The target is the FAD-binding FR-type domain of rat NADPH–cytochrome P450 reductase.

Target sequence: KNPFLAAVTANRKLNQGTERHLMHLELDISDSKIRYESGDHVAVYPANDSALVNQIGEILGADLDVIMSLNNLDEESNKKHPFPCPTTYRTALTYYLDITNPPRTNVLYELAQYASEPSEQEHLHKMASSSGEGKELYLSWVVEARRHILAILQDYPSLRPPIDHLCELLPRLQARYYSIASSSKVHPNSVHICAVAVEYEAKSGRVNKGVATSWLRAKEPAGENGGRALVPMFVRKSQFRLP

Starting minibinder: MKITANQYIAGLMLLAENGHVDEEEVVALIEAFFDKFGVPDDDRGDFDLENDPAFRRIFRRHGLLDFYRALRAFRRR

Co-folded model of the target and the binder:
Amino acid sequence: KNPFLAAVTANRKLNQGTERHLMHLELDISDSKIRYESGDHVAVYPANDSALVNQIGEILGADLDVIMSLNNLDEESNKKHPFPCPTTYRTALTYYLDITNPPRTNVLYELAQYASEPSEQEHLHKMASSSGEGKELYLSWVVEARRHILAILQDYPSLRPPIDHLCELLPRLQARYYSIASSSKVHPNSVHICAVAVEYEAKSGRVNKGVATSWLRAKEPAGENGGRALVPMFVRKSQFRLP
Amino acid sequence: MKITANQYIAGLMLLAENGHVDEEEVVALIEAFFDKFGVPDDDRGDFDLENDPAFRRIFRRHGLLDFYRALRAFRRR
Repeated sequence: KNPFLAAVTANRKLNQGTERHLMHLELDISDSKIRYESGDHVAVYPANDSALVNQIGEILGADLDVIMSLNNLDEESNKKHPFPCPTTYRTALTYYLDITNPPRTNVLYELAQYASEPSEQEHLHKMASSSGEGKELYLSWVVEARRHILAILQDYPSLRPPIDHLCELLPRLQARYYSIASSSKVHPNSVHICAVAVEYEAKSGRVNKGVATSWLRAKEPAGENGGRALVPMFVRKSQFRLP
Repeated sequence: MKITANQYIAGLMLLAENGHVDEEEVVALIEAFFDKFGVPDDDRGDFDLENDPAFRRIFRRHGLLDFYRALRAFRRR
């Protein structure tokens, strides 16, 4: 998979208020082989927020700029891992791993061994159990409360997994898809997308951000300070067609 | 028939870029959509226009009922 690195030529706020941030981005596809129709999708490959990545490293006491210790186990095992190696923990947490969706119960089950406080370990095991009470607790405390992995580490002070086991348990960060809001008849060399920044206060009082929309929001148009903001992307055809 | 939030927003923005409606009106429709369904994460799922008369009323108020109906028809293909 070799995504095209599209330069951002426009990024503007559509709305006047401060309650939401609606944005319009224009992505330059000149000198690419990309052809599209309105209603097709752009897939983008976002990066996790560096503040969130840094907080995970800090709370676990891990040096994220170290090459991952997978070679300490077995070199042939590295060929079976789901992301490119060798790499640093920072790179994996930033580009390869999903650290924003609430973890599934199997992750909580595996992490429970690292909670040194018995009540915390019991709580984690209970949410991972097949009991009706456990399922209700998982739904309310993790899913409805929108607790991502950092929130769980913060709310269980004794839960401190080794960074390498945490990285093994977390799922891969997936591309995000946006419907194309431009016509190739009018803009043959540009793809326009529109998005709303995902940012909300969870029931715990935490502010959660969507990974791709916060990343897109930070993309400045090319030429302002000599650098180019780039969006790795590809186009996927869609059966949906705009009127 | 389901239209994803991204498809809805893209269609409205295309109308504005083609000069069929003012961008300010399109932004108002997009915000009314998010008032009703909430702001999703950026993975976007579907929503069901058929079962929400509030959006039909908003489209009617802005003279966009034909567009609303066309969106629903295109999903069937």

All structures and binding changes here are computational predictions, not measurements.

Step 1. What happens when the binder takes L to Y at position 14, N to Q at 18, D to S at 22 and F to L at 34? Its L14, on helix 1, rests against target S38, A181, S182 and L242, and its F34, on helix 2, against target R20, L22 and V196. The other two make no lasting contact.

Result: Predicted binding is improved, and this becomes the working design. Y14 hydrogen-bonds to the backbone of target P243, Q18 grazes target S183 and V186, and L34 gives up target L22. Tyrosine's reach and hydroxyl may help, though no replacement is tested alone.

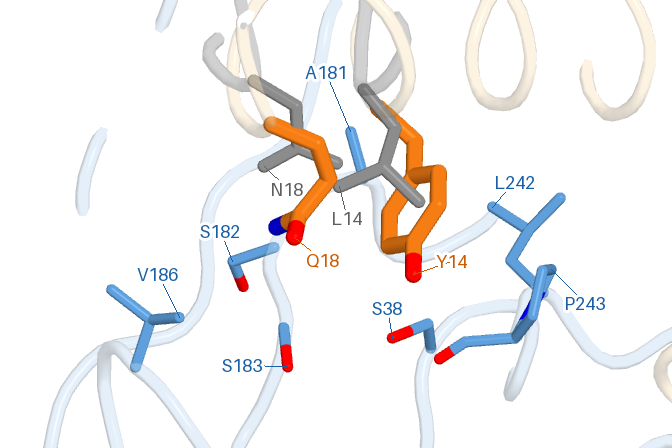
L to Y at 14 and N to Q at 18 near target S38, V186 and P243, with old side chains gray, new ones orange and target residues blue. In every panel, a dashed line is a polar contact in that particular model; the description keeps to bonds found in a majority of the models.

Step 2. What about D to P at position 43, R to A at 44, R to K at 61 and R to F at 75? Loop residue D43 forms a salt bridge with target R176, while R75, on helix 4, hydrogen-bonds to the target backbone at Q239 and R241. R44 and R61 have no steady partners.

Result: Predicted binding is essentially unchanged, so the working design stays. The binder shifts, P43 brushes target Y177, and F75 lies on target F240. New packing and less repulsion from target R241 may offset the lost polar contacts.

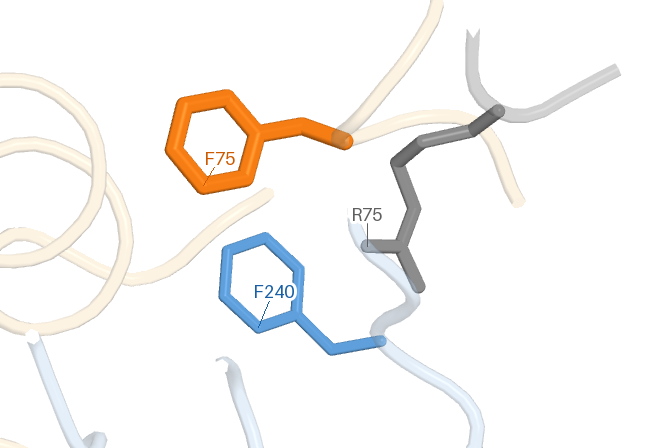
R to F at 75 beside target F240, with the old binder overlaid on the new pose.

Step 3. What if D to P at position 43 and R to F at 75 come instead with F to Y at 74? F74, on helix 4, leans on target P243.

Result: The variant is predicted to bind about as tightly and is set aside. Y74 hydrogen-bonds to the target backbone from Q239 to R241, perhaps only making up for the bonds that D43 and R75 supply in the working design.

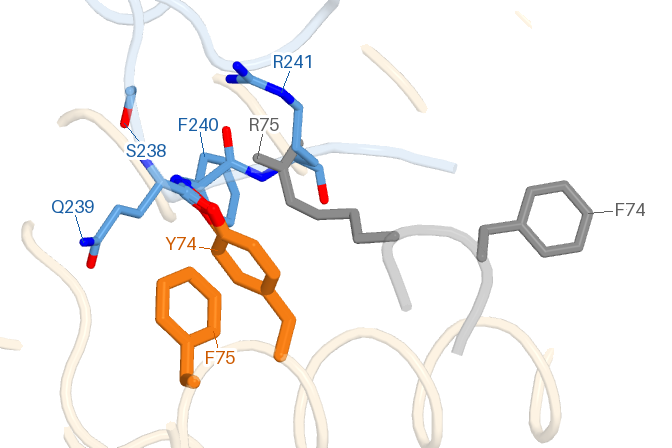
F to Y at 74 and R to F at 75 near target Q239, F240 and R241, with the old binder overlaid.

Step 4. How do A to L at position 10, R to D at 44 and R to E at 75 fare? The small A10, on helix 1, sits against target S179 and A181.

Result: Predicted binding is greatly reduced, and the replacements are dropped. L10 also reaches target Y178, I193 and C194, D44 skims target Y177, and E75 loses contact. Leucine may crowd a spot sized for alanine, although the loss at 75 could also matter.

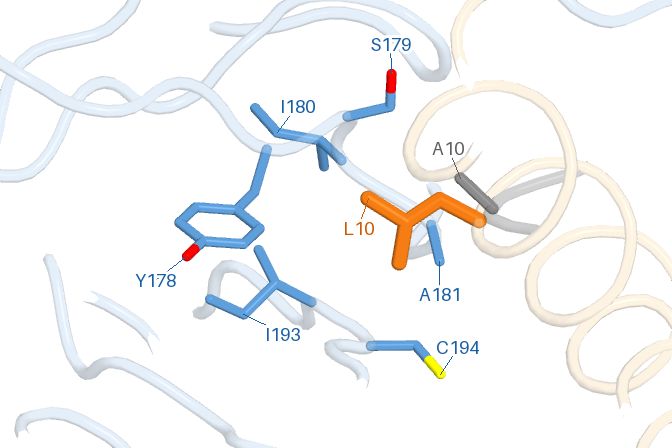
A to L at 10 among target Y178, S179, A181 and C194.

Step 5. What follows from Y to I at position 14, D to E at 35, D to L at 41 and R to W at 72? Y14 bonds to target P243, D35 on helix 2 pairs with target R20, and loop residue D41 grazes target V198 and Y200. R72 has no regular contact.

Result: There is no clear change in predicted binding, and the working design stands. In a shifted pose, the bond to P243 and the salt bridge from position 35 disappear. I14 still covers target S38 and A181, and L41 settles on target Y200, which may compensate.

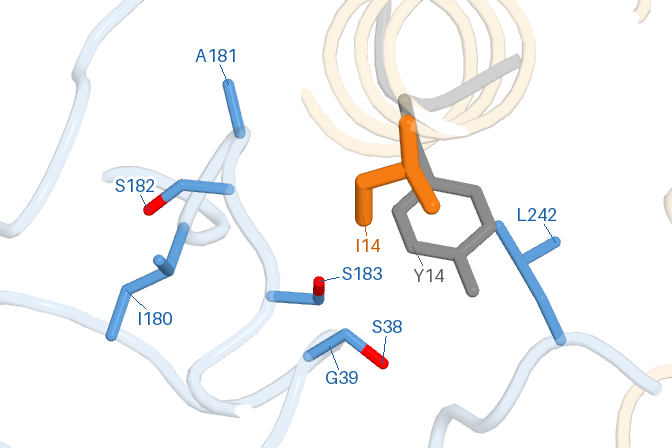
Y to I at 14 near target S38, A181, S182 and L242.

Step 6. What is the effect of M to F at position 13, Q to N at 18 and E to N at 31? M13, on helix 1, touches target L14 and C194, and Q18 lies at the interface edge. E31, on helix 2, hydrogen-bonds to target N15 and pairs with target R20.

Result: This variant is predicted to bind much more weakly and is discarded. The binder moves, F13 adds target H24 and A181, N18 loses touch, and N31 makes only a hydrogen bond to R20. A rigid ring at 13, the missing charge at 31, or both could be responsible.

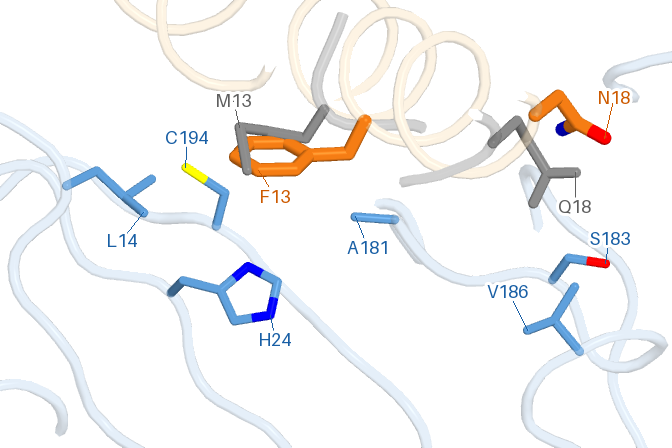
M to F at 13 and Q to N at 18 near target L14, H24, S183 and C194.

Step 7. What do D to P at position 43, R to A at 44, F to Y at 74 and R to F at 75 do together? The old residues' partners include target R176, R241 and P243.

Result: Predicted binding stays level, and nothing is carried forward. P43 rests on target R176 and Y178, Y74 on target P243, and F75 on target F240 and L242. Trading polar bonds for packing again seems to break even.

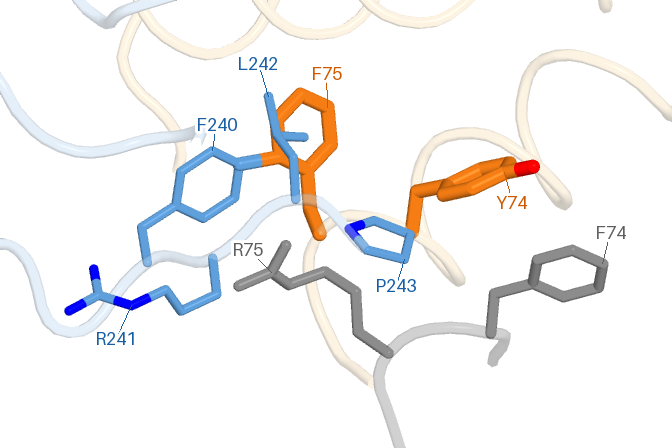
R to F at 75 and F to Y at 74 beside target F240 through P243, with the old binder overlaid.

Step 8. How about I to M at position 9, F to Y at 74 and R to L at 75? I9, on helix 1, touches target C194, F74 meets target P243, and R75 lies close to the likewise positive target R241.

Result: The variant is predicted to bind far more tightly and becomes the working design. M9 reaches target V196, Y74 spreads across target R241, L242 and P243, and L75 makes only glancing contact. Binder N6 gains hydrogen bonds to the target backbone at S179 and C194. Since Y74 brings no net gain in steps 3 and 7, the flexible M9 or uncharged L75 may matter more, but neither is isolated.

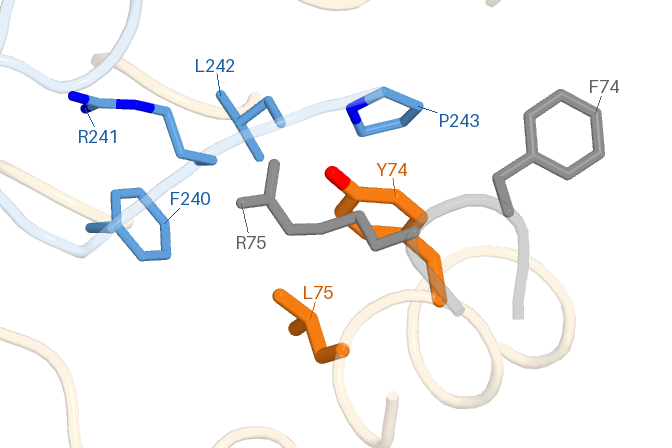
R to L at 75 and F to Y at 74 beside target F240 through P243, with the old binder overlaid.

Step 9. What comes of E to H at position 17, G to K at 45 and F to Y at 47? E17, on helix 1, hydrogen-bonds to target H192. The other two are loop residues without stable target contacts.

Result: Predicted binding is reduced, so the working design is retained. H17 only brushes target H24, A181 and H192, and binder N6 exchanges its backbone partners for target Y177. Losing glycine's flexibility may disturb the loop.

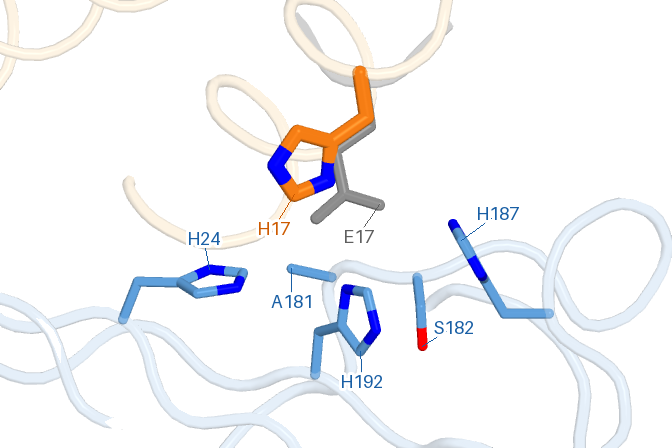
E to H at 17 near target H24, A181 and H192.

Step 10. What if E to H at position 17 is joined by V to A at 26, D to L at 46 and R to K at 61? Of the old residues, only E17 steadily contacts the target, at H192.

Result: Much weaker binding is predicted, and the set is rejected. H17 makes the same light contacts as in step 9, and the others stay off the target. The contacts do not clearly explain the larger drop, which might arise within the binder's own fold.

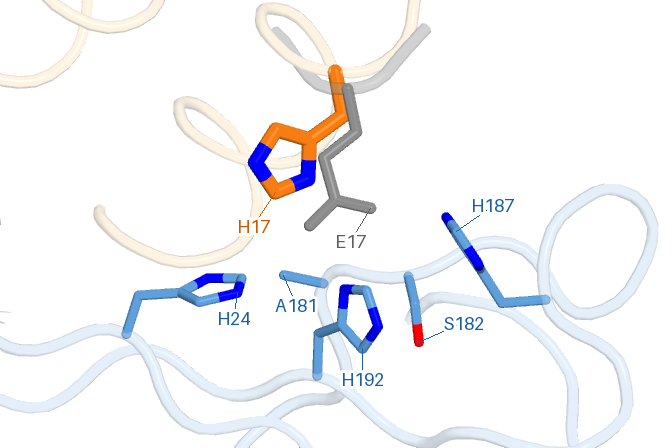
E to H at 17 alongside target H24, H187 and H192.

Step 11. How does the binder respond to I to G at position 3, E to Y at 23, L to Y at 34 and Y to I at 74? I3 touches target F240, E23 on helix 2 pairs with target R12, L34 meets target R20 and V196, and Y74 covers target R241 through P243.

Result: Predicted binding is sharply reduced, and none of these is kept. G3 and Y23 lose contact and I74 lets go of R241, although Y34 adds target L22. The broken salt bridge and thinner packing are plausible causes.

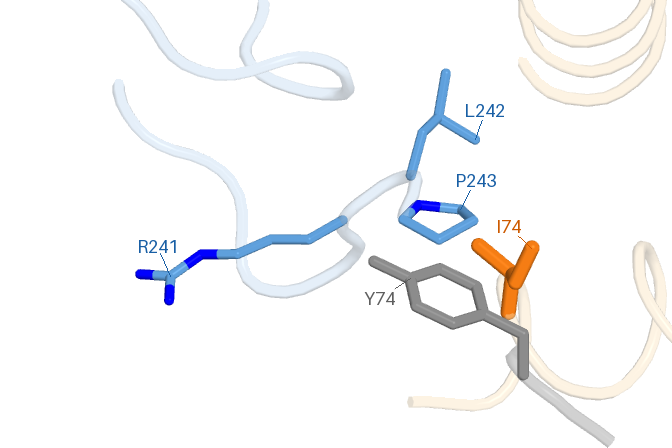
Y to I at 74 near target R241, L242 and P243, with the old binder overlaid.

Step 12. What happens with E to H at position 17, F to Y at 47 and F to I at 67? E17 bonds to target H192, while F47 and F67, the latter on helix 4, have no lasting target partners.

Result: This variant is predicted to bind slightly more tightly and becomes the working design. None of the new residues holds a steady contact, but binder M9 adds target C194 and A195, so the effect may be indirect. With H17 present here too, it seems unlikely to explain steps 9 and 10 alone.

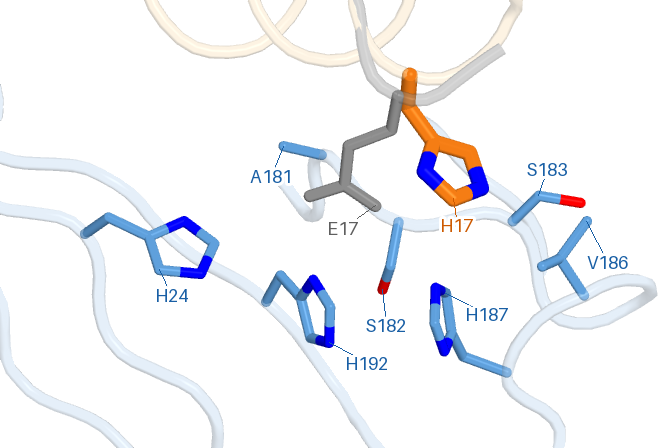
E to H at 17 near target S183, H187 and H192.

Step 13. What about N to F at position 6, G to L at 45 and R to W at 77? N6, on helix 1, rests on target Y178 and bonds to the target backbone at S179 and C194. The terminal R77 hydrogen-bonds to target S38, and G45 has no partner.

Result: Predicted binding is reduced, leaving the working design in place. F6 keeps Y178, but its ring cannot make asparagine's hydrogen bonds, and W77 leaves S38 for a backbone bond with target L242. These losses probably contribute, as may replacing the glycine.

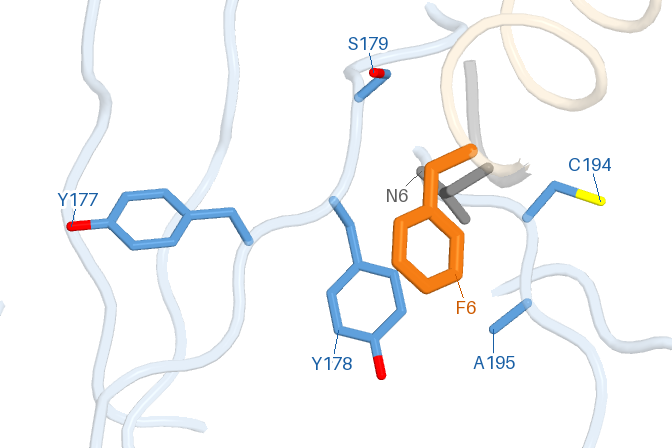
N to F at 6 beside target Y178, S179 and C194.

Step 14. How do N to I at position 6, A to I at 10, L to Y at 34 and D to L at 41 fare? N6 and A10 both meet target S179, L34 touches target R20 and V196, and D41 now pairs with target R146 and rests on target Y200.

Result: The variant is predicted to bind far more weakly and is dropped. It cannot be placed reliably on the target, so its contacts are unknown. Branched side chains at 6 and 10 may keep helix 1 from seating closely.

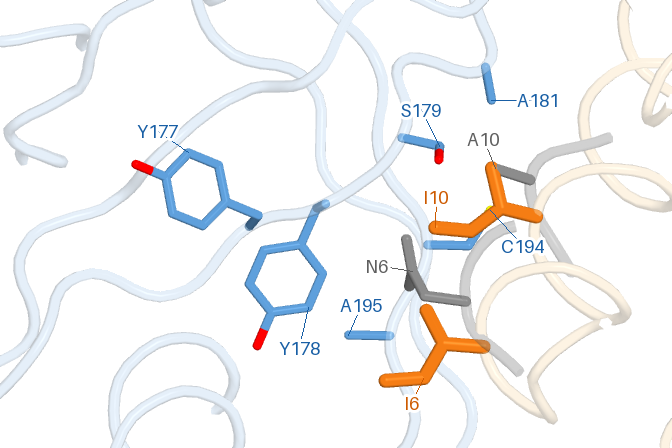
A to I at 10 and N to I at 6 near target Y178, S179, A181 and C194.

The best design combines steps 1, 8 and 12 and is predicted to bind far more tightly than the start.

Final sequence: MKITANQYMAGLMYLAHQGHVSEEEVVALIEAFLDKFGVPDDDRGDYDLENDPAFRRIFRRHGLLDIYRALRAYLRR

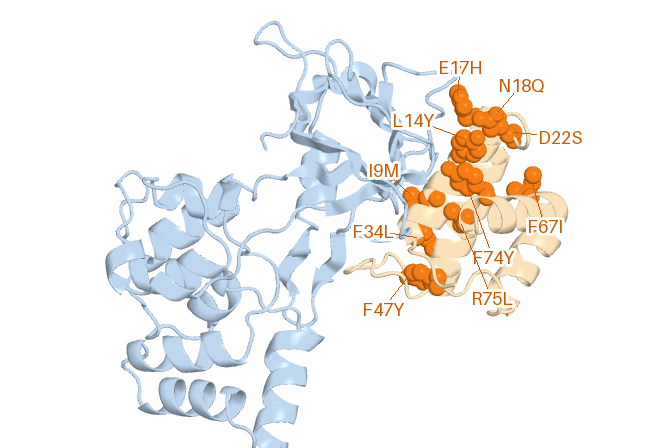
The final complex, with the target pale blue, the binder pale orange and side chains that differ from the start as orange spheres.

The predictions favor a binder whose helix 1 lies close against the target strands around S179 and C194. That means asparagine at 6 to bond with the backbone, a small residue at 10, flexible methionines at 9 and 13, and tyrosine or possibly isoleucine at 14. On helix 2, they favor acidic residues at 23, 31 and 35 facing target R12 and R20, with hydrophobic residues at 27, 30 and 34. Binder D41 pairs with target R146, Y74 and R77 hydrogen-bond around target S38, and the uncharged L75 sits by target R241.

Variants with added bulk at 10 or 13, a hydrophobic residue at 6, no acid at 23 or 31, or no glycine at 45 are all predicted to bind more weakly. Those replacements look best avoided, though each is tested only alongside others.